# Editing an antibody against a Bacteroidota glutaredoxin

The starting design is an antibody Fv modelled against a largely helical face of a Bacteroidota glutaredoxin.

Starting design: VH: QVQLQESGPGLVKPSETLSLTCTVSGYSILEPGSSNWIRQPFGKGLEWMGYIRNTGIISFNPSLKNRVTISRDTSKNQFSLKLSSVTAADTAVYYCARLRLPDIRYYWGQGTTVTVSS VL: DIQMTQSPSSLSASVGDRVTITCRASQDIKEAVNWYQQKPGKAPKLLIYYAEFLASGVPSRFSGSGSGTDYTFTISSLQPEDIATYFCQQYYSSSYTFGGGTKLEIK

Target: MQFHPNELLLIYHDPSSSTGKQTRAYARSVSNHVNEVDLHNVRFTTTLWKEILNMLDCKPKDLLDKSNPEYQAKVRGNTFTMTGWLEVLMNNPHLLKAPIAVFNNRAVVCQKPTDILKLEVNSRSSSKVPPHLRPRVIE

Modelled complex:
């Protein structure tokens, strides 16, 4: 899977939940170029999860629903290497706590639908964003 | 109180450029959202013409994109439409409309009639 | 472009009636559909977004449903002030399109 410029990528595992529906609805209000990925239909590689984690700048366990009984049974209390954490993410998409939005090499965990707005960079502030994170303005 | 008001000539000659401006009051067009142009020919349905987002990203209806220019003037809190090479088929009521985020709220101008006639 | 086929084109009903209007999309639009009310001489007003969510300040007699290509807008009990033309609009694709509209009149 490749990240496309000026496309809002929305990654989730629970599209029919209240949070899932609201986040999917909100994404379409933020962009008219939305790509939705249901993790039940697509298995991300560990390489792709590493790219996503780098954009999020967070620890792997911060993506997981710690209240989920399967997290409590299989993940809590265990020590993993980074490779081990990437395998946990790859093999257990149902443990993802919230949708993830990706736009122009930036990412956010959508704990609420409006968190997608954190991906926006106003044109007047774009000069302060590292070059690889700057959005491409299309006419 | 958010208000949108279309302004521009009500009569445009064939082959010329239709030019409209939407003035937004009550909040800034740099806040999250999209600034849209929609038209409605008499007795017909609505046609989305395009938008400019708060980020500056622009998108056009493919059937019109060769003729449509959308721009903004953030210092005046305005956004504008230009439609080139007009014909009688471009006679319509033209609306500006603003999607305001983070709450999903739509605000519309009252519409302005533009007639394309010699 | 995604075509939105709206039916019926006009409808006459009595106060208190349940009114149903449908839109069929030319492809799956994954619930990315809005419903608007346009009263004579006025701009459209958003009633329903994302197939099923009620917009702020909209009475609960209005509702929406559907999935895939088939979407339905319902007024549970028609009121005199509901005289209007109603439109669906898809926003799944990068080019938004509207249905042809349904003119609603009261008998």
């Amino acid at each position: 899977m490749q990240f496309h410029p000026n496309e809002l990528l929305l990654i989730y595992h629970d599209p029919s939940s209240s949070t899932g529906k609201q986040t999917r609805a909100y994404a379409r209000s933020v962009s008219n170029h939305v790509n939705e990925v249901d993790l039940h239909n697509v298995r991300f590689t560990t390489t792709l999860w590493k790219e996503i984690l780098n954009m999020l700048d967070c620890k792997p366990k911060d993506l997981l629903d710690k209240s989920n009984p399967e997290y409590q049974a299989k993940v809590r209390g265990n020590t993993f290497t980074m490779t081990g954490w990437l395998e946990v993410l790859m093999n257990n998409p149902h443990l993802l706590k919230a949708p993830i939005a990706v736009f122009n090499n930036r990412a956010v965990v959508c704990q609420k639908p409006t968190d997608i707005l954190k991906l926006e960079v106003n044109s007047r502030s774009s000069s302060k964003v590292p070059p690889h994170l700057r959005p491409r303005v299309i006419e | 109180q958010v208000q949108l008001q279309e302004s521009g000539p009500g009569l445009v000659k064939p082959s010329e450029t239709l030019s409209l401006t939407c003035t937004v009051s009550g909040y800034s067009i740099l806040e999250p959202g999209s600034s849209n142009w929609i038209r409605q020919p008499f007795g017909k349905g609505l046609e989305w013409m395009g938008y400019i987002r708060n980020t500056g990203i622009i998108s056009f209806n493919p059937s019109l994109k060769n003729r449509v220019t959308i721009s903004r003037d953030t210092s005046k809190n305005q956004f504008s439409l230009k439609l080139s090479s007009v014909t009688a088929a471009d006679t319509a009521v033209y609306y500006c409309a603003r999607l305001r985020l983070p709450d999903i709220r739509y605000y519309w101008g009252q519409g302005t009639t533009v007639t394309v006639s010699s | 472009d995604i075509q939105m086929t709206q039916s019926p084109s006009s409808l006459s009903a009595s106060v208190g009636d349940r009114v149903t209007i449908t839109c069929r999309a030319s492809q799956d639009i994954k619930e990315a559909v809005n419903w608007y009310q346009q009263k004579p001489g006025k701009a459209p007003k958003l009633l329903i977004y994302y197939a099923e969510f009620l917009a702020s300040g909209v009475p609960s007699r209005f509702s929406g449903s559907g999935s895939g290509t088939d979407y339905t807008f319902t007024i549970s009990s028609l009121q005199p002030e509901d005289i209007a033309t109603y439109f669906c609009q898809q926003y799944y694709s990068s080019s938004y399109t509207f249905g042809g509209g349904t003119k609603l009149e009261i008998k």

The light chain covers target K21, Q22, R24, A25 and R28, the heavy chain reaches target Y26, S29, V30, L117 and E120, and both meet target N32. Binder residues are marked heavy or light and numbered sequentially along each chain. All structures and changes in binding here are computed predictions, not measurements.

## Heavy L101W, heavy I104S, light Y96L

Q: In the CDR3 loops, heavy L101 touches target S29 and L117, heavy I104 target Y26, and light Y96 target N32. What happens when the first grows and the others shrink?

A: The variant is predicted to be very harmful and is dropped. No reliable pose emerges, so contacts cannot explain it, though tryptophan may crowd the helix.

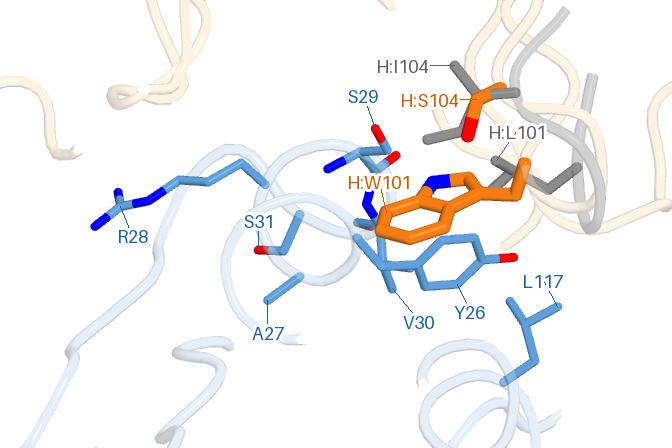
Heavy L101W and I104S overlaid on the earlier pose near target Y26, S29 and L117, with old side chains gray, new ones orange and target residues blue. Dashes in these pictures mark polar contacts in a single prediction; the text counts only contacts that most of the models share.

## Heavy L30F, heavy P32H, heavy I104M

Q: In CDR-H1, heavy L30 grazes target N122 and R124, and heavy P32 rests against target L117. Heavy I104 meets target Y26. How do these replacements fare?

A: They are predicted to be helpful, giving a new best design so far. Heavy F30 lies along target N122 to R124, heavy H32 adds a hydrogen bond to target E120, and heavy M104 reaches both target Y26 and S29. Broader packing and new polar bonds probably contribute, but no edit is isolated.

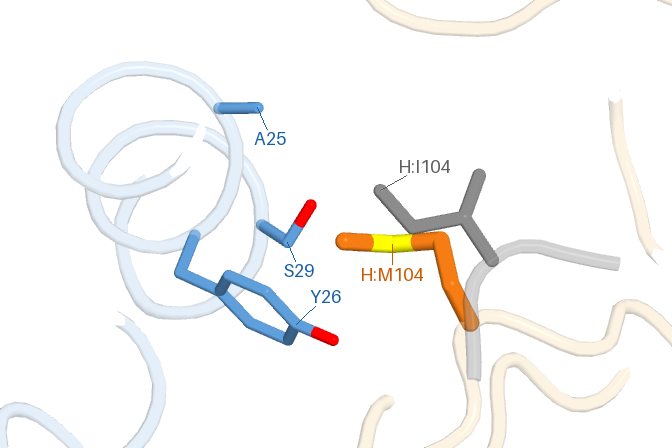
Heavy I104M beside target A25, Y26 and S29.

## Heavy E31D, light A51S

Q: Neither heavy E31 in CDR-H1 nor light A51 in CDR-L2 steadily touches the target. Do a shorter acid and an added hydroxyl matter?

A: The pair is predicted to be harmless, with no real gain, and is not kept. Both new residues stay out of steady contact, which likely explains it.

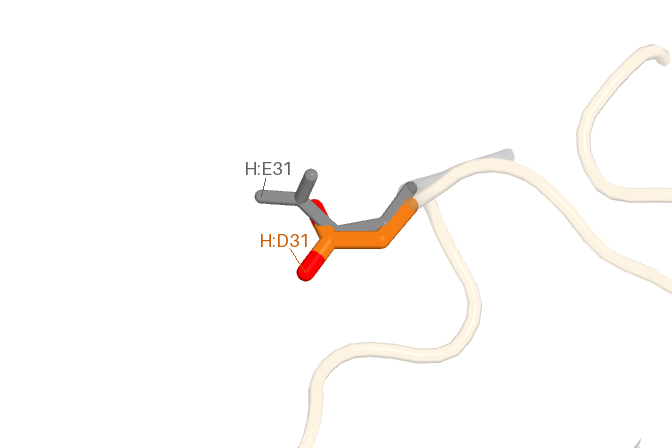
Heavy E31D, with no target residue close enough to draw.

## Heavy R100V, light A51S

Q: Heavy R100 sits in CDR-H3 but, like light A51, has no lasting target contact. What comes of removing its charge alongside the serine edit?

A: The predicted effect is neutral, and the best design so far stands. Neither replacement engages the target, suggesting that this charge is dispensable.

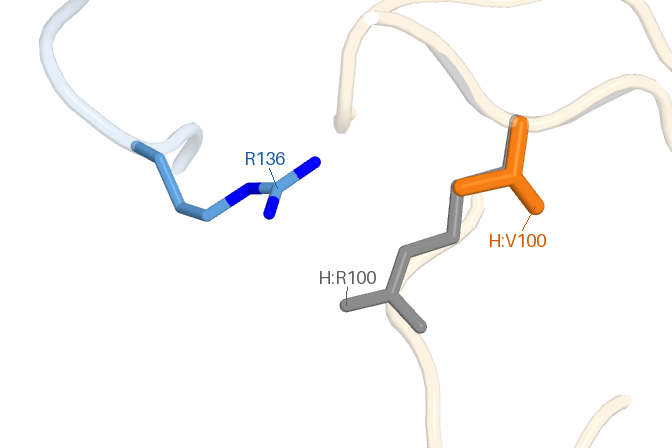
Heavy R100V near target R136, with the old binder overlaid on the new pose.

## Heavy E31D, light V33L, light A51S

Q: Light V33 in CDR-L1 lacks a steady target partner, as do the other two positions. What if leucine joins the aspartate and serine edits?

A: This combination is predicted to be harmless but no improvement, and is set aside. The new residues form no lasting contacts, and a lost hydrogen bond from heavy R72 to the target S123 backbone apparently costs little.

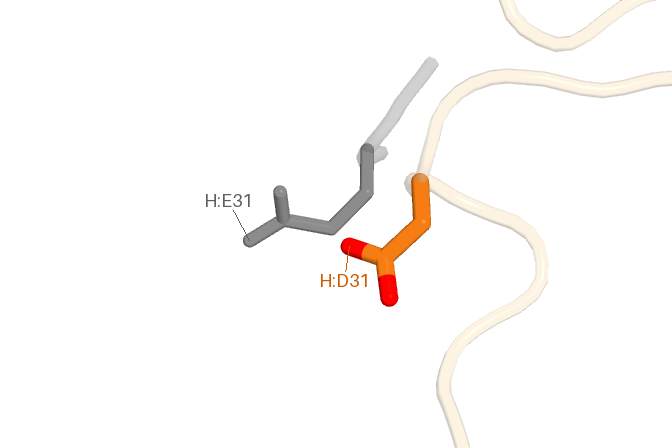
Heavy E31D, with no target residue within drawing range.

## Heavy Y51D, light Y92K

Q: Heavy Y51 in CDR-H2 hydrogen-bonds to target N32. Light Y92 in CDR-L3 holds target R28 through packing and a backbone hydrogen bond. How do charged residues compare?

A: They are predicted to be very harmful, so both tyrosines stay. The pose shifts, heavy D51 loses contact, and light K92 only brushes target R28 and N32. The rings probably supply needed surface, and lysine may repel the arginine.

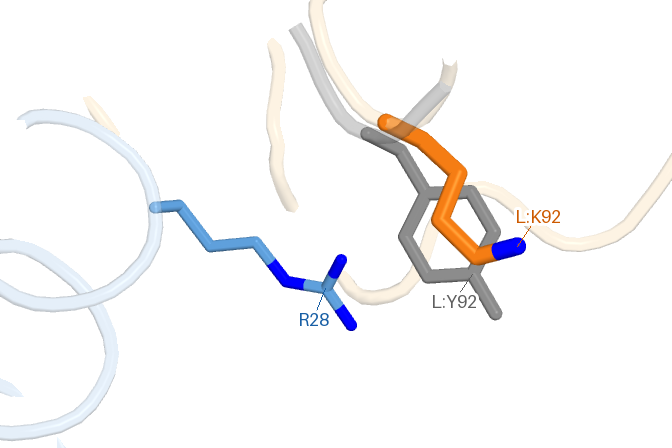
Light Y92K beside target R28.

## Heavy L101M, light F53R

Q: Heavy L101 now nestles among target Y26, S29 and L117, while light F53 in CDR-L2 lies against target K21 and Q22. What do methionine and arginine bring?

A: Predicted to be very harmful, the variant is discarded. There is no dependable pose to inspect, though a positive charge near target K21 is a plausible liability.

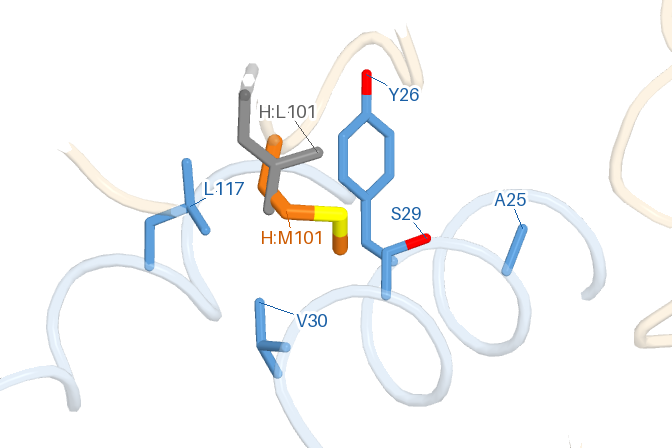
Heavy L101M overlaid on the earlier pose near target Y26, S29 and L117.

## Light Y49F, light Y50R, light F53Y

Q: Light Y49, in the framework, hydrogen-bonds to target Q22, and light Y50, in CDR-L2, to target R24. Both touch target A25, while light F53 covers target K21 and Q22. What follows from editing all three?

A: The prediction is strongly harmful, and nothing is kept. The pose is too uncertain to show why. Phenylalanine cannot make the hydroxyl's bond, and arginine may be repelled by target R24 and R28.

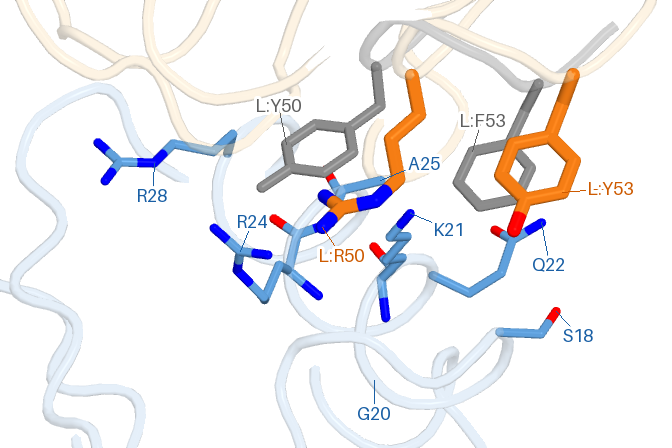
Light Y50R and F53Y overlaid on the earlier pose near target K21, Q22, R24, A25 and R28.

## Heavy S59D, heavy L101H, light F53I

Q: Heavy S59 in CDR-H2 hydrogen-bonds to target N32, heavy L101 meets target Y26, S29 and L117, and light F53 meets target K21 and Q22. How does this variant compare?

A: It is predicted to be harmful and is dropped. In a shifted pose, heavy D59 bonds to target N32 and H33, and heavy H101 to target Y26. However, light I53 disengages and light E31 loses its salt bridge to target R24. Such losses seem to outweigh the new bonds.

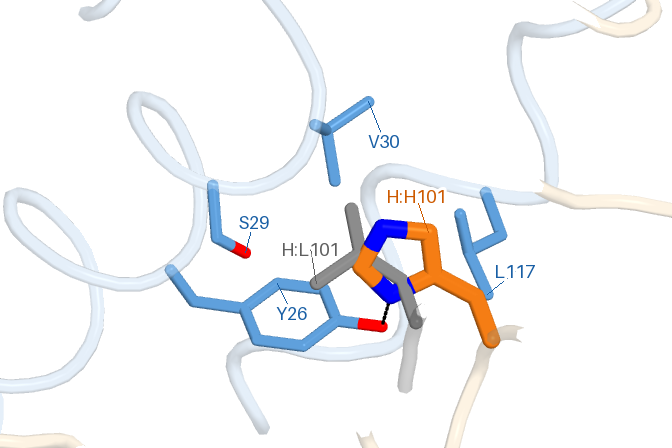
Heavy L101H among target Y26, S29, V30 and L117.

## Heavy E31D, heavy I57T

Q: Heavy E31 has no steady partner, and heavy I57 in CDR-H2 leans on target F103. What happens when both get smaller?

A: The pair is predicted to be helpful and is carried forward. The pose shifts, heavy D31 grazes target N122, and heavy T57 leaves target F103. The contacts, mostly losses, do not explain the gain. Earlier neutral variants containing heavy E31D point toward heavy I57T without isolating it.

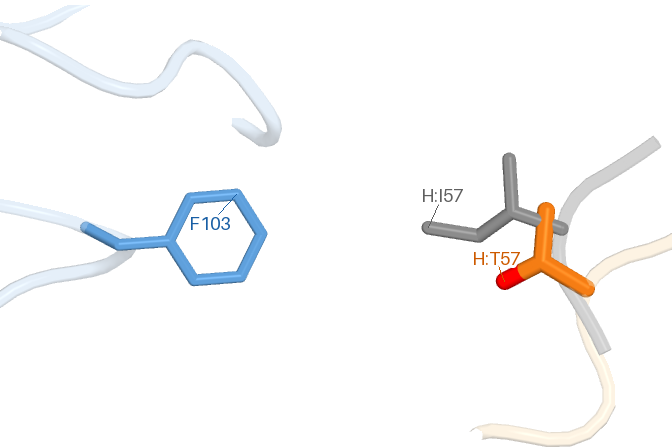
Heavy I57T beside target F103.

## Heavy I52L, heavy R100V, light V33L

Q: Heavy I52 in CDR-H2, heavy R100 and light V33 all lack stable target contacts. What does changing them together do?

A: This variant, predicted to be helpful, becomes the best design so far. The edited residues remain out of contact, while light Y49 regains its hydrogen bond to target Q22. Subtle loop repositioning is possible, but no single edit can be credited.

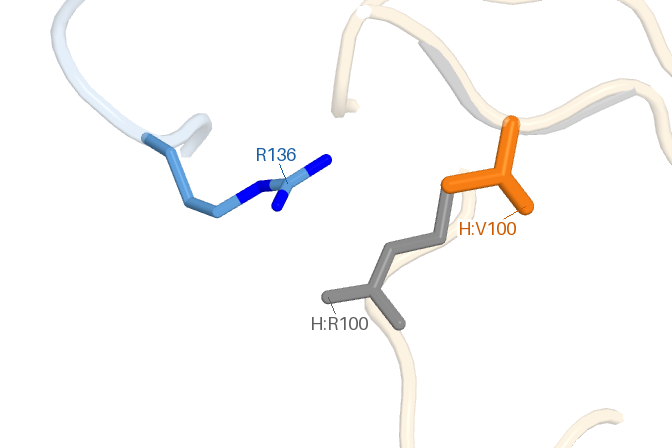
Heavy R100V near target R136, with the old binder placed on the new pose.

## Light Y50L, light Y91V

Q: Light Y50 now spans target R24, A25 and R28. Light Y91 in CDR-L3 presses on target R28 and bonds through its backbone to target N32. How do aliphatic side chains fare here?

A: The swap is predicted to be very harmful and is rejected. Light L50 touches only target Q22 and A25, and light V91 loses its hold. Aromatic rings probably suit the flat, charged ends of the target's arginines better.

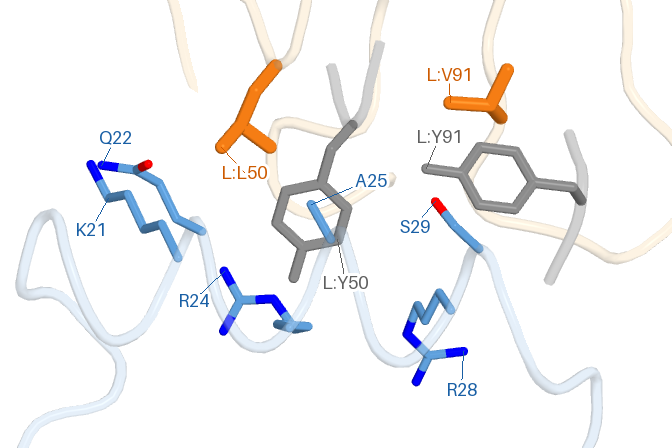
Light Y50L and Y91V near target Q22, R24, A25 and R28.

## Heavy R53H, light Y91K

Q: Heavy R53 in CDR-H2 hydrogen-bonds to target N32 and the backbone of target S29 and V30. Light Y91 meets target R28 and N32. What do histidine and lysine change?

A: Together they are predicted to be very harmful, and neither is retained. Heavy H53 keeps the backbone bonds and adds one to target E120, but the pose moves, light K91 scarcely reaches target R28, and heavy N54 loses its bonds to target E120, N122 and S123. Those losses, perhaps with charge repulsion, likely dominate.

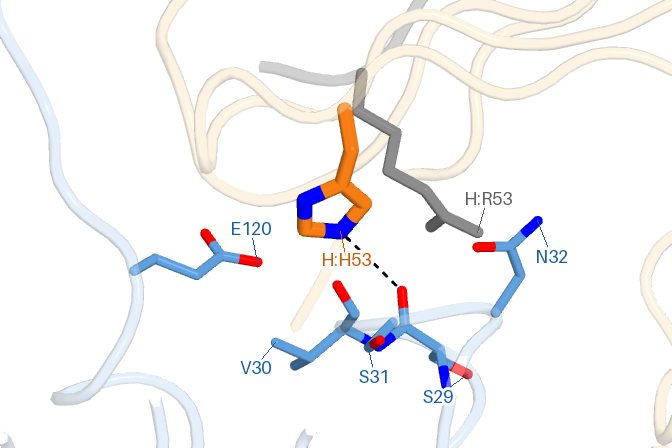
Heavy R53H near target S29, V30, N32 and E120.

## Heavy S28R, heavy L99I, light F53L

Q: Heavy S28 in CDR-H1 has no steady contact, heavy L99 in CDR-H3 skims target S29, and light F53 covers target K21, Q22 and A25. What is the combined effect?

A: The prediction is harmful, leaving the best design so far unchanged. Heavy R28 and I99 make no lasting contact, and light L53 only skims target K21 and A25. Losing the ring may loosen this edge, though the heavy edits could contribute.

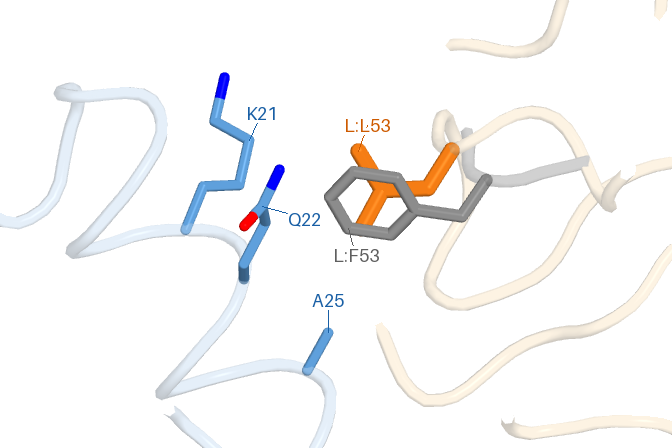
Light F53L beside target K21, Q22 and A25.

## Heavy F30W, light Y50H

Q: Heavy F30 now only brushes target N122, while light Y50 lies across target R24, A25 and R28. What if each gets a different ring?

A: These edits are predicted to be very harmful and are dropped. Heavy W30 finds target V129, but light H50 keeps only target A25. Histidine may be too small or polar to cover the arginines.

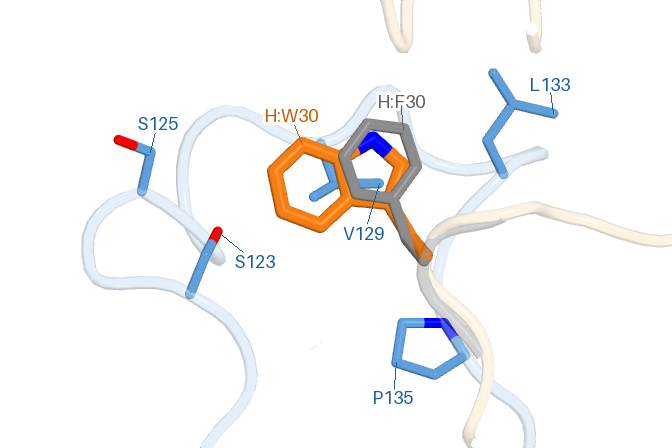
Heavy F30W near target S123, S125, V129, L133 and P135.

## Heavy T55Y, light Y49W

Q: Heavy T55 in CDR-H2 rests against target E120, and light Y49 hydrogen-bonds to target Q22. What does extra bulk do?

A: It is predicted to be harmful, so neither edit stays. Heavy Y55 adds target V121, and light W49 trades its bond for contact with target A25 and Y26. The pose shifts, and heavy N54 loses its bonds to target E120 and N122, suggesting that the larger rings displace useful interactions.

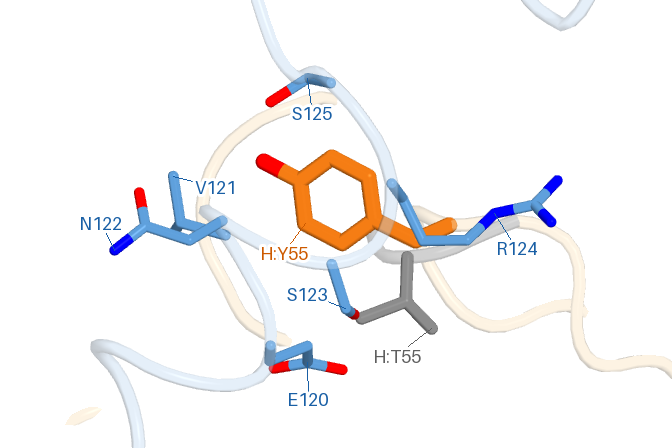
Heavy T55Y beside target residues E120 to S125.

## The final design

The overall best carries heavy L30F, E31D, P32H, I52L, I57T, R100V and I104M, plus light V33L. Together these edits are predicted to be very helpful relative to the start, and the interface is modelled with confidence.

Final design: VH: QVQLQESGPGLVKPSETLSLTCTVSGYSIFDHGSSNWIRQPFGKGLEWMGYLRNTGTISFNPSLKNRVTISRDTSKNQFSLKLSSVTAADTAVYYCARLVLPDMRYYWGQGTTVTVSS VL: DIQMTQSPSSLSASVGDRVTITCRASQDIKEALNWYQQKPGKAPKLLIYYAEFLASGVPSRFSGSGSGTDYTFTISSLQPEDIATYFCQQYYSSSYTFGGGTKLEIK

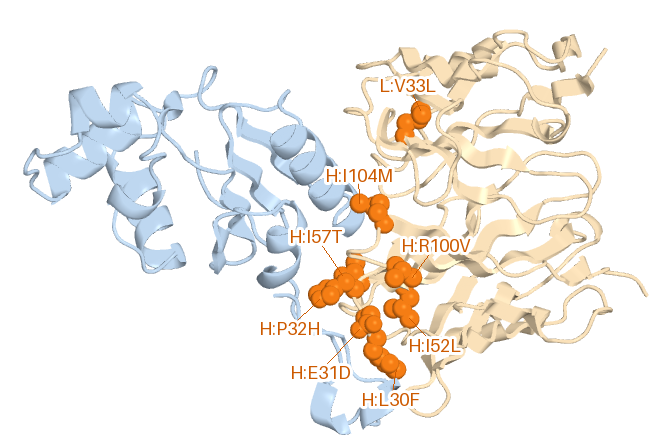
The final complex, with the target pale blue, the binder pale orange and side chains that differ from the start as orange spheres.

## What this target wants from a binder

The predictions favor aromatic and acidic residues along the target's basic helix. Light Y50, Y91 and Y92 surround target R28, light F53 covers target K21, and light E31 and E52 form salt bridges with target R24 and K21, respectively. Light Y49 offers a hydrogen bond to target Q22.

Around target Y26, S29 and L117, they favor moderately sized hydrophobic residues: heavy L101, P102 and M104. The adjoining surface suits hydrogen bonding, with heavy Y51 and R53 at target N32, and heavy H32 and N54 at target E120. Edits outside the direct contacts can also help in combination.

The predictions argue against removing the light chain's contacting rings, putting positive charges in their place, or replacing heavy L101 with something larger or more polar, although each lesson comes from combined edits. New contacts appear to be worth little when they cost the modelled grip on target R24 and R28.